The target is RNA 2',3'-cyclic phosphodiesterase from Desulfobacter.

Target sequence: MDSEKKMKDNPTIRCFIAIILDERTKRQLSRVQAAIRSTGIHAGWPSAQNFHLTLKFLGNISVQTLPCIKTKLSEAVANKARFNITFNRLGVFPNARHPKVIWIGPDKINPEIVALHQDIDSNLNRCHPFVKEKRFSPHITLSRVRYYAKPGTLNKALNVKTDAIEIAVNQIHLIESRLYSSGAVHSSLFCAGLKSSRRLQPWGKS

Starting minibinder sequence: MFSDKVELDSEEALREYLKANGLENGEIVAIAYAEPMYEGEDALEFFEYRDKNDELLAQLIFSYQSGKWDVFIKR

This is the structural model for those sequences.
Amino acid sequence: MDSEKKMKDNPTIRCFIAIILDERTKRQLSRVQAAIRSTGIHAGWPSAQNFHLTLKFLGNISVQTLPCIKTKLSEAVANKARFNITFNRLGVFPNARHPKVIWIGPDKINPEIVALHQDIDSNLNRCHPFVKEKRFSPHITLSRVRYYAKPGTLNKALNVKTDAIEIAVNQIHLIESRLYSSGAVHSSLFCAGLKSSRRLQPWGKS
Amino acid sequence: MFSDKVELDSEEALREYLKANGLENGEIVAIAYAEPMYEGEDALEFFEYRDKNDELLAQLIFSYQSGKWDVFIKR
Repeated sequence: MDSEKKMKDNPTIRCFIAIILDERTKRQLSRVQAAIRSTGIHAGWPSAQNFHLTLKFLGNISVQTLPCIKTKLSEAVANKARFNITFNRLGVFPNARHPKVIWIGPDKINPEIVALHQDIDSNLNRCHPFVKEKRFSPHITLSRVRYYAKPGTLNKALNVKTDAIEIAVNQIHLIESRLYSSGAVHSSLFCAGLKSSRRLQPWGKS
Repeated sequence: MFSDKVELDSEEALREYLKANGLENGEIVAIAYAEPMYEGEDALEFFEYRDKNDELLAQLIFSYQSGKWDVFIKR
């Protein structure tokens, strides 16, 4: 019966690996989100501050594991060039009959984001046996669907005007997530930068 | 198209349900994780159930809060 005492001796944090979006991209996403909301879907709506592209969810991890994770994240991206990915398609998880999440993502999955995910996944598994995602689906969550009253509302939501949004993949973050009744608060604990280009451009170009 | 939702209490119950529907030889493949947006909201994990030919047989949702599985069989 000493689980509370053991928990205090080995503190944990809830975290994930993600790409954080710039302010212009967040504004573009907010416009798409507002258009979806206007169709009449009742949902949870992430704030623009929390828009992100998850690369790997870690769950609750021991604080003692953080140094390994930071080292392995740096190793995973050390030789990877920066790239862009285009997000232009609205979708749902799991499916349109039973929607739980509305997201924006790419028409075709970019091989570079898949390789980045795989390298992060394999490097971090040297620190801890994390759950492996075999079919990585890059996406940005725009809503957590609860219900809607009118038939066809979801189809309208998925067909709102969506201009192509460029996502710059320049660095990755280790993010702590704290949950409150008012919403999630994300804090970046560490970031690791990808290489600017094969032509060795100056650091800080973002 | 997908069936209506069937809620199952465990992975064992999920495997039994899939077997009862002639689908016992597939693989559960993790697709995405939906982070809670606020305290008390469920964390969800989305899976695909696929046969040896990589054909989609079902979609699955795991609820971290309840430990239950939702199953949607492809028709």

All structures and binding outcomes here were predicted computationally, and none was measured in an assay.

## Step 1: Phe46→Asp and Phe72→Ile

The binder mutations Phe46→Asp and Phe72→Ile were together classed as strongly affinity-reducing in the prediction. In the starting design, Phe46 sat on a strand and nestled against the target's Phe93, Pro94, Lys100 and Val101, while Phe72, on another strand, touched target His98. The mutant could not be placed on the target with confidence, so its contacts were unknown. A small, charged aspartate is probably a poor substitute for an aromatic ring on such a greasy patch, though the two mutations were not tested apart. The starting design remained the template, the best design so far, on which the next mutation was made.

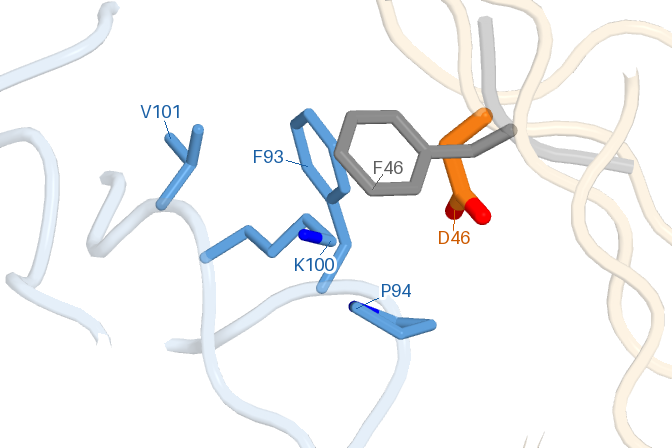
Phe46→Asp beside target Phe93, Pro94, Lys100 and Val101, with the old side chain in gray, the new one in orange and target residues in blue. Only one of the repeated predictions is pictured each time, with dashes for its possible hydrogen bonds; the text follows the consensus of the predictions, so the two can differ.

## Step 2: Gln59→Thr

Introducing Gln59→Thr was predicted to improve binding. From its strand, the glutamine had touched target Pro94 and Asn95, hydrogen bonding to Asn95 and to the Pro94 backbone. Threonine gave up the backbone bond but kept the Pro94 contact and the bond to Asn95. The contacts alone did not explain the gain. Threonine favors strands and is less flexible than glutamine, so it may have held its position at less cost. Thr59 joined the template.

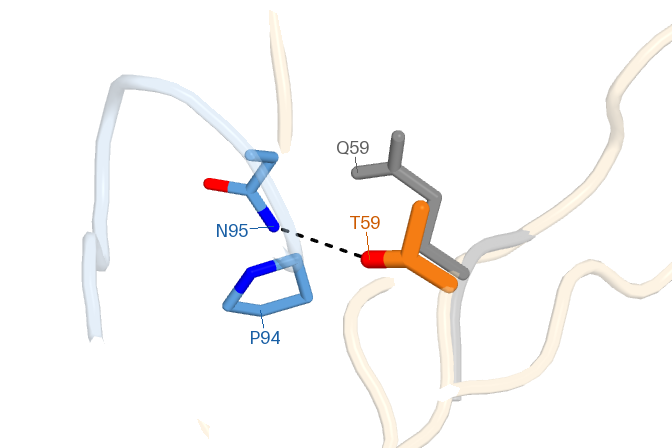
Gln59→Thr beside target Pro94 and Asn95.

## Step 3: Tyr38→Glu

The Tyr38→Glu variant had a predicted affinity similar to the template's. The tyrosine, in a binder loop, had rested against target Ser182 and Gly183, whereas glutamate formed a salt bridge with target Arg146. This looked like an even trade, perhaps because a salt bridge gains little when water competes for both charges. Tyr38 stayed.

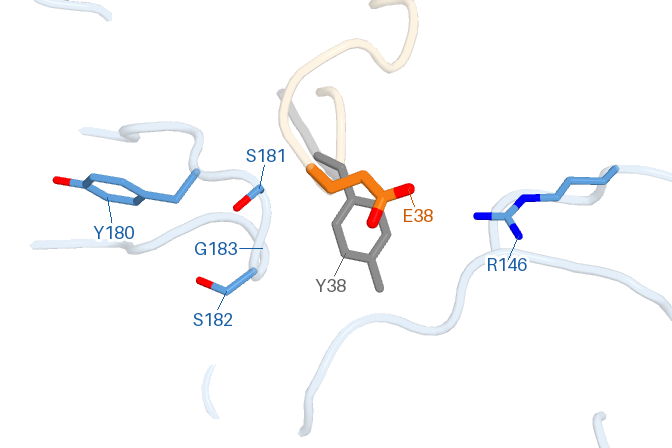
Tyr38→Glu among target Arg146, Ser182 and Gly183.

## Step 4: Asp70→Glu

Asp70→Glu, on a binder strand, had a neutral influence on modelled binding. The aspartate had made no lasting contact with the target, and the longer glutamate only grazed target Lys100. Bringing opposite charges within reach was apparently not enough to matter, and the mutation was dropped.

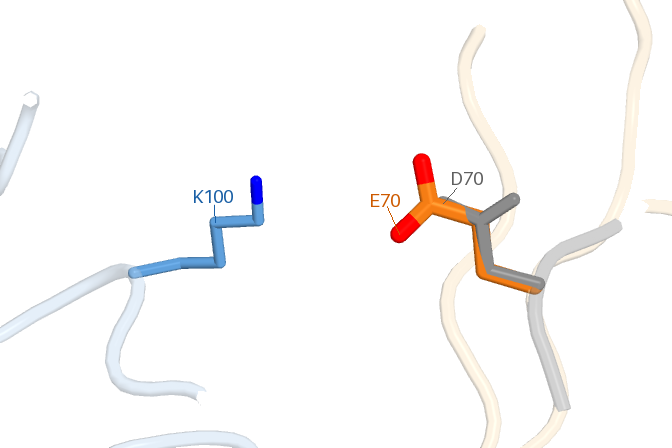
Asp70→Glu near target Lys100.

## Step 5: Glu39→Thr

For Glu39→Thr, the predicted outcome was essentially no change in affinity. This loop glutamate had lain against target Leu179 and Tyr180, with a hydrogen bond between its own backbone and that of Tyr180. Threonine lost the packing but preserved the bond, suggesting that the main chain mattered more here than the side chain. Elsewhere, the salt bridge from binder Glu48 to target Arg135 disappeared without an evident net cost. The template kept Glu39.

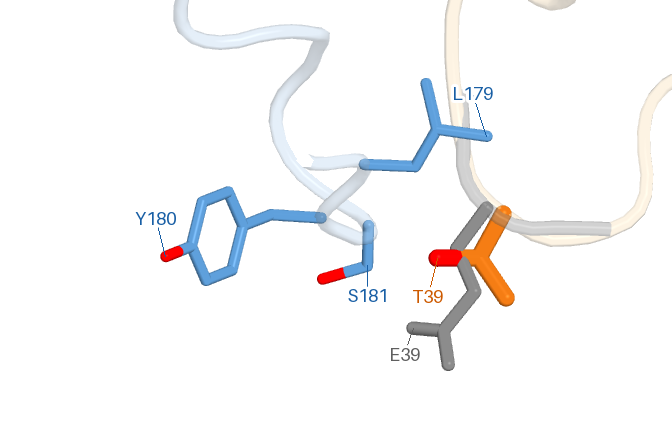
Glu39→Thr beside target Leu179, Tyr180 and Ser181.

## Step 6: Pro36→Ala and Tyr38→Glu

The pair Pro36→Ala and Tyr38→Glu was classed as affinity-neutral in the prediction. Alanine touched target Leu179 as the proline had. This time Glu38 formed no salt bridge and merely brushed target Arg146 and the stretch around Tyr180, while binder Glu39 lost its contact with target Leu179. The loop seemed to tolerate a looser fit, and neither mutation was kept.

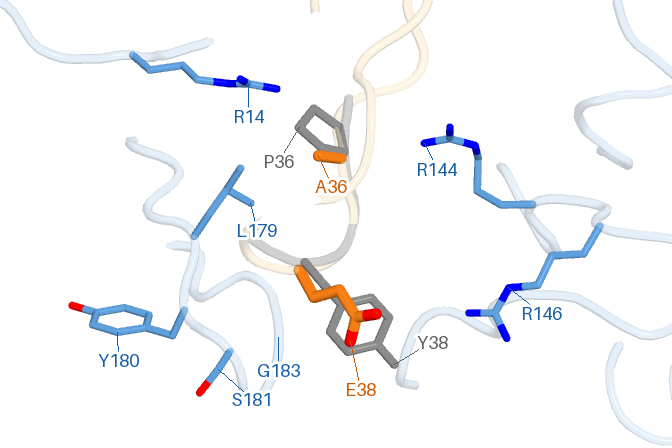
Pro36→Ala and Tyr38→Glu near target Arg146, Leu179, Tyr180 and Gly183.

## Step 7: Ala32→Asp and Asp54→Asn

Introduced together, Ala32→Asp and Asp54→Asn were predicted to impair binding. Ala32, on a strand, had sat against target Phe93. Aspartate kept that contact and added a hydrogen bond to target His139. In a binder loop, Asn54 retained only a faint contact with target Arg135, where Asp54 had formed a salt bridge.

Placing a charge against an aromatic ring may have cost more than the new bond repaid, and removing the salt bridge may also have hurt. The blame could not be divided, and both mutations were discarded.

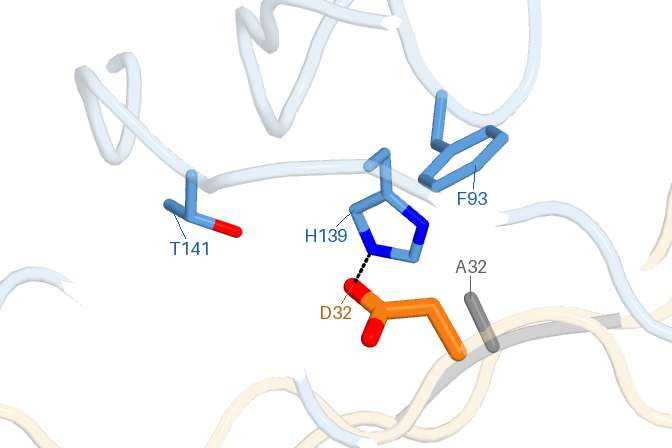
Ala32→Asp beside target Phe93, His139 and Thr141.

## Step 8: Pro36→Ala

With Pro36→Ala alone, predicted affinity was about level with the template. The proline's contact with target Leu179 gave way to glancing contacts with target Arg14, Arg144 and Leu179. In line with step 6, the loop did not appear to depend on proline's rigid ring. Pro36 stayed.

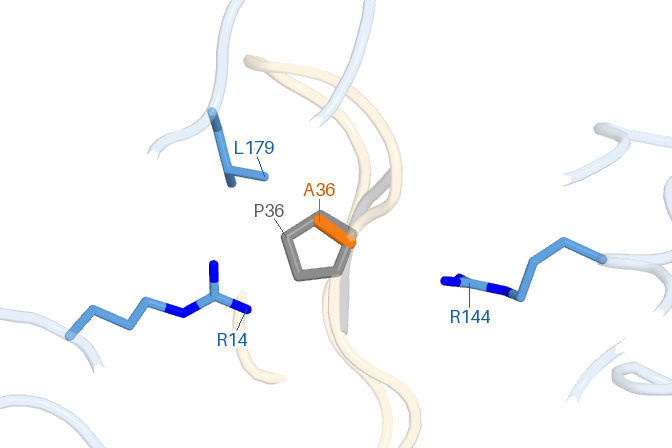
Pro36→Ala among target Arg14, Arg144 and Leu179.

## Step 9: Ala34→Val

Ala34→Val, on a strand at the interface, neither favored nor disfavored modelled binding. Alanine had touched target Arg144. Valine instead met target Phe93, Val101 and Thr141, and binder Leu44 picked up a contact with target Arg144. There was evidently room for a larger nonpolar group, but filling it brought no clear benefit, so the template kept alanine.

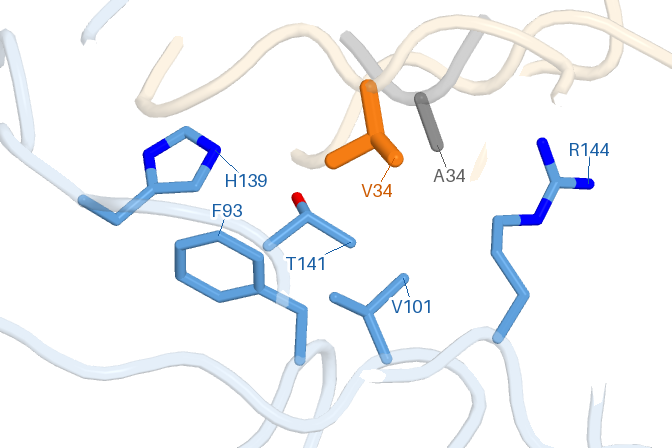
Ala34→Val among target Phe93, Val101, Thr141 and Arg144.

## Step 10: Glu35→Tyr

The prediction for Glu35→Tyr was no real change in affinity. In the template, this loop glutamate touched target Phe16 and hydrogen bonded through its backbone to target Arg144. Tyrosine preserved that bond, lay against target Arg14, Phe57 and Ser177, and bonded to the Ser177 backbone. Such different side chains may have fared alike because they shared the same main-chain anchor. Glu35 was retained.

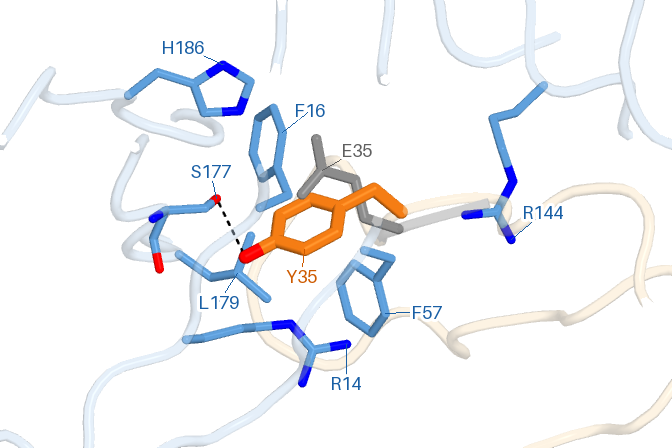
Glu35→Tyr among target Arg14, Phe16, Phe57, Arg144 and Ser177.

## Step 11: Tyr33→Ala and Glu45→Gln

The double mutant Tyr33→Ala and Glu45→Gln was predicted to be affinity-enhancing. Both positions lay on strands. Tyr33 had hydrogen bonded to target Arg14 and touched target Phe57, and alanine kept only the Phe57 contact. Glu45 had made no stable contact, but glutamine settled against target Val131 and hydrogen bonded to target Glu133. Elsewhere, binder Ala30 gained a main-chain hydrogen bond with the backbone of target Lys134, and binder Glu35 gained hydrogen bonds to target His52 and Thr54.

Swapping an acid for an amide plausibly turned repulsion from target Glu133 into attraction, while removing the bulky tyrosine may have let the binder seat more closely. Neither mutation was tested alone, so the credit belonged to the pair. Both entered the template, alongside Thr59.

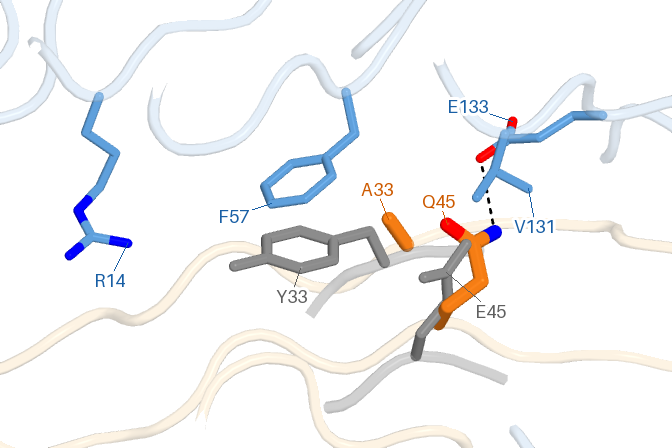
Tyr33→Ala and Glu45→Gln with target Arg14, Phe57, Val131 and Glu133.

## Step 12: Tyr38→Met

Placed in the new template, Tyr38→Met had no appreciable effect on predicted binding. The ring's contacts with target Ser182 and Gly183 were replaced by light touches on target Arg146 and the segment from Leu179 to Ala184. A flexible nonpolar chain thus did about as well as an aromatic or acidic one, and it was not adopted.

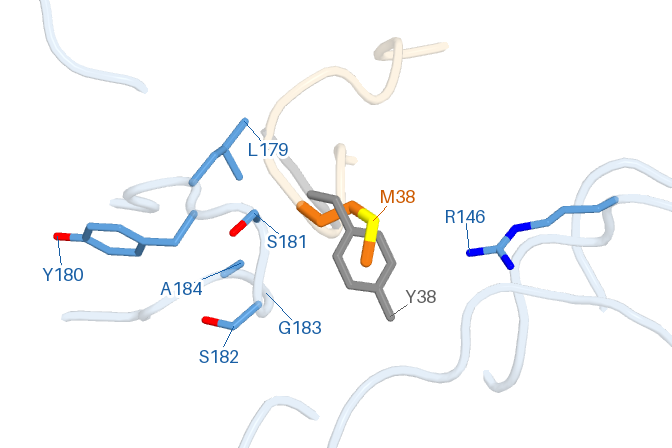
Tyr38→Met near target Arg146 and the segment from Leu179 to Ala184.

## Step 13: Arg50→Lys

The Arg50→Lys variant had lower predicted affinity than the template. Arg50, on a strand, had lain against target Arg135 despite their shared positive charge. Lysine kept the like charge nearby but lost the packing, and binder Ala34 also lost its contact with target Arg144. Arginines can stack their flat guanidinium groups, which lysine's amine cannot imitate, so the mutation may have left the repulsion without its compensation. Arg50 stayed.

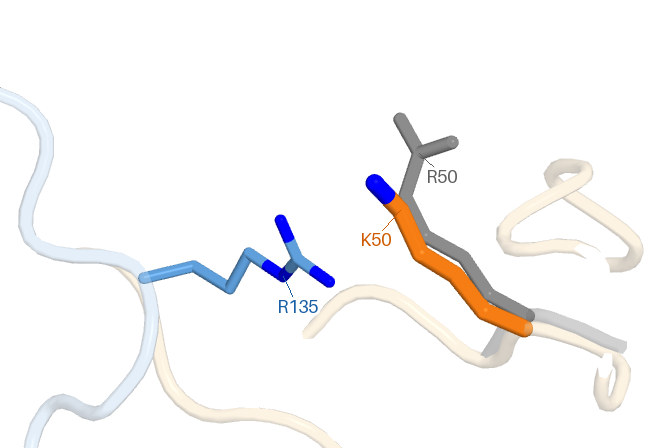
Arg50→Lys beside target Arg135.

## Step 14: Glu41→Asp

Glu41→Asp, in a binder loop, was neutral for modelled binding. Glutamate had lain along target Arg144 and formed a salt bridge with it, while the shorter aspartate made no persistent target contact. Binder Leu44 gained a contact with target Lys100. Either that offset the loss or the salt bridge had been worth little. The template was unchanged.

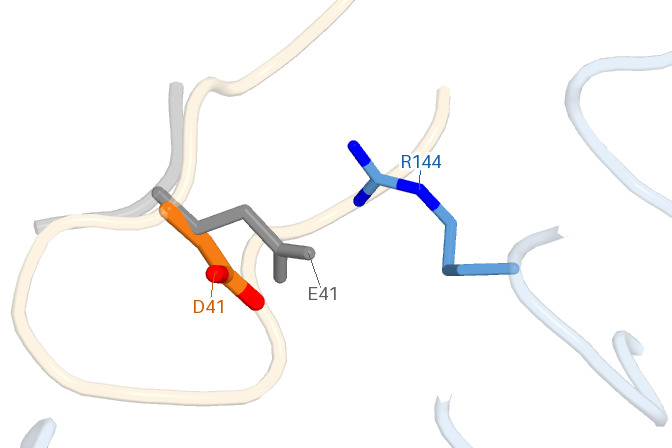
Glu41→Asp near target Arg144.

## Step 15: Gln45→Tyr and Arg50→Asp

For Gln45→Tyr with Arg50→Asp, the predicted outcome was a large loss of affinity. Tyr45 gave up the glutamine's contacts with target Val131 and Glu133 and only skimmed target Arg144. Asp50 might have been expected to pair with target Arg135, yet it held no contact with the target.

The whole binder shifted. Its Leu44, Phe46 and Phe47 found new contacts with target Phe57, Val131 and Phe93, respectively, while its Phe2 and Ser3 lost their hold on target Asn95, Arg97 and His98. The result fitted a role for both Gln45 and Arg50 in positioning the binder, without showing which mattered more. Both mutations were rejected.

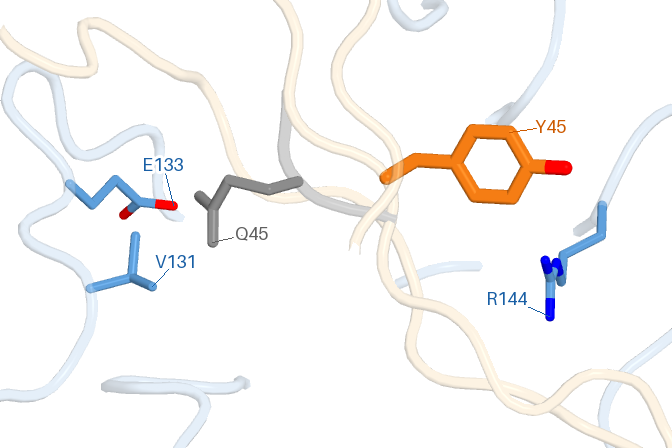
Gln45→Tyr with target Val131, Glu133 and Arg144.

## Step 16: Tyr38→Glu

Tried again on the updated template, Tyr38→Glu was predicted to be affinity-neutral. As in step 3, glutamate traded the contacts with target Ser182 and Gly183 for a salt bridge to target Arg146. Binder Glu39 gained a hydrogen bond to the backbone of target Ser181, and binder Ala34 lost touch with target Arg144. Position 38 again appeared permissive, and tyrosine remained.

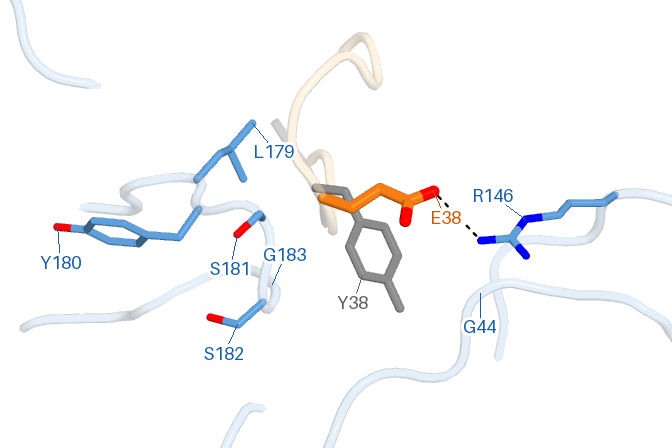
Tyr38→Glu among target Arg146, Ser181, Ser182 and Gly183.

## Step 17: Ala30→Ser and Ile61→Val

Introducing the strand mutations Ala30→Ser and Ile61→Val left predicted binding about the same. Like alanine, Ser30 touched target Glu133 and made main-chain hydrogen bonds with the backbone of target Lys134 and Arg135. Val61 preserved the isoleucine's contacts with target Pro94 and Lys100, and binder Leu44 also came to rest against that lysine. These conservative swaps reproduced the existing interactions, and neither was carried forward.

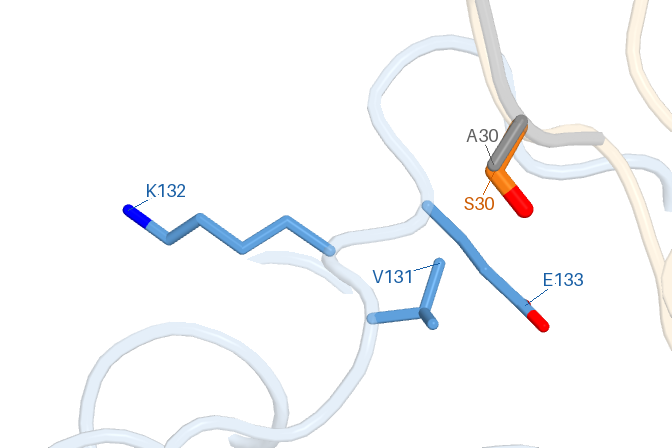
Ala30→Ser near target Val131, Lys132 and Glu133.

## Step 18: Ala43→Leu and Leu44→Ser

Together, Ala43→Leu and Leu44→Ser disfavored binding in the model. Leu43, in a loop, touched target Phe57 as alanine had. On the adjoining strand, Ser44 lost the leucine's slight contact with target Arg144. Binder Gln45 also came away from target Val131, and binder Tyr64 from target Phe57. Extra bulk at 43 may have crowded its neighbors, or serine at 44 may have weakened the strand's support. The causes could not be separated, and the template stood.

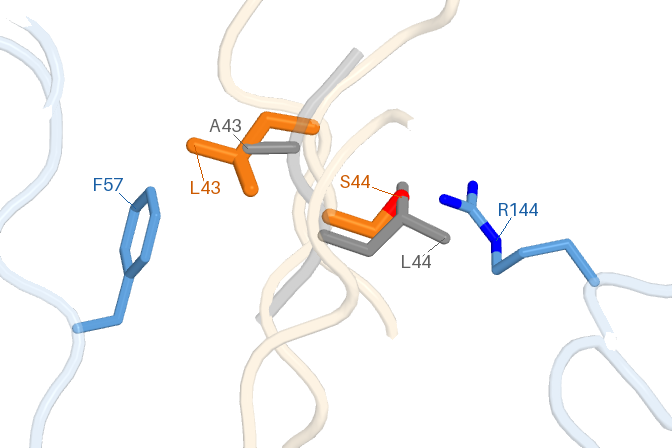
Ala43→Leu and Leu44→Ser near target Phe57 and Arg144.

## The final design

The best design overall was the template from step 11, carrying Tyr33→Ala, Glu45→Gln and Gln59→Thr. It was predicted to bind far better than the starting design, with a confidently modelled interface.

Final sequence: MFSDKVELDSEEALREYLKANGLENGEIVAIAAAEPMYEGEDALQFFEYRDKNDELLATLIFSYQSGKWDVFIKR

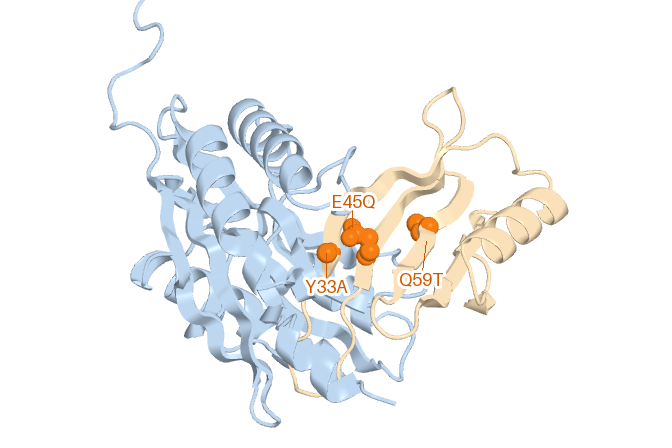
The final complex, with the target in pale blue, the binder in pale orange and the side chains that differ from the start as orange spheres.

## What this target wants from a binder

The predictions favored nonpolar cover for the target patch around Phe93, Pro94 and Val101. Binder Phe46 lay at its center, with Ile31, Ala32, Ile61 and Phe72 around it, and a compact threonine at 59 bonding to target Asn95. Both variants that put aspartate against this patch, at binder 32 or 46, fared worse, though each carried a second mutation.

Along target residues 131 to 137, the models favored main-chain hydrogen bonds from binder positions 30 and 31, and a neutral glutamine at 45 facing target Glu133, combined with a small alanine at 33. Target Arg135 was best met by binder Arg50, flanked by the acidic Glu48 and Asp54. Charge alone was a poor guide there, since lysine at 50 lowered predicted affinity and aspartate formed no salt bridge.

The binder loop from 35 to 41 held on largely through main-chain hydrogen bonds and accepted varied side chains at 35, 36, 38, 39 and 41, with no predicted reward for a new salt bridge from 38. The predictions argued for keeping that backbone, and against stripping the aromatic pair at 46 and 72, replacing Arg50, or combining a bulkier residue at 43 with a small polar one at 44.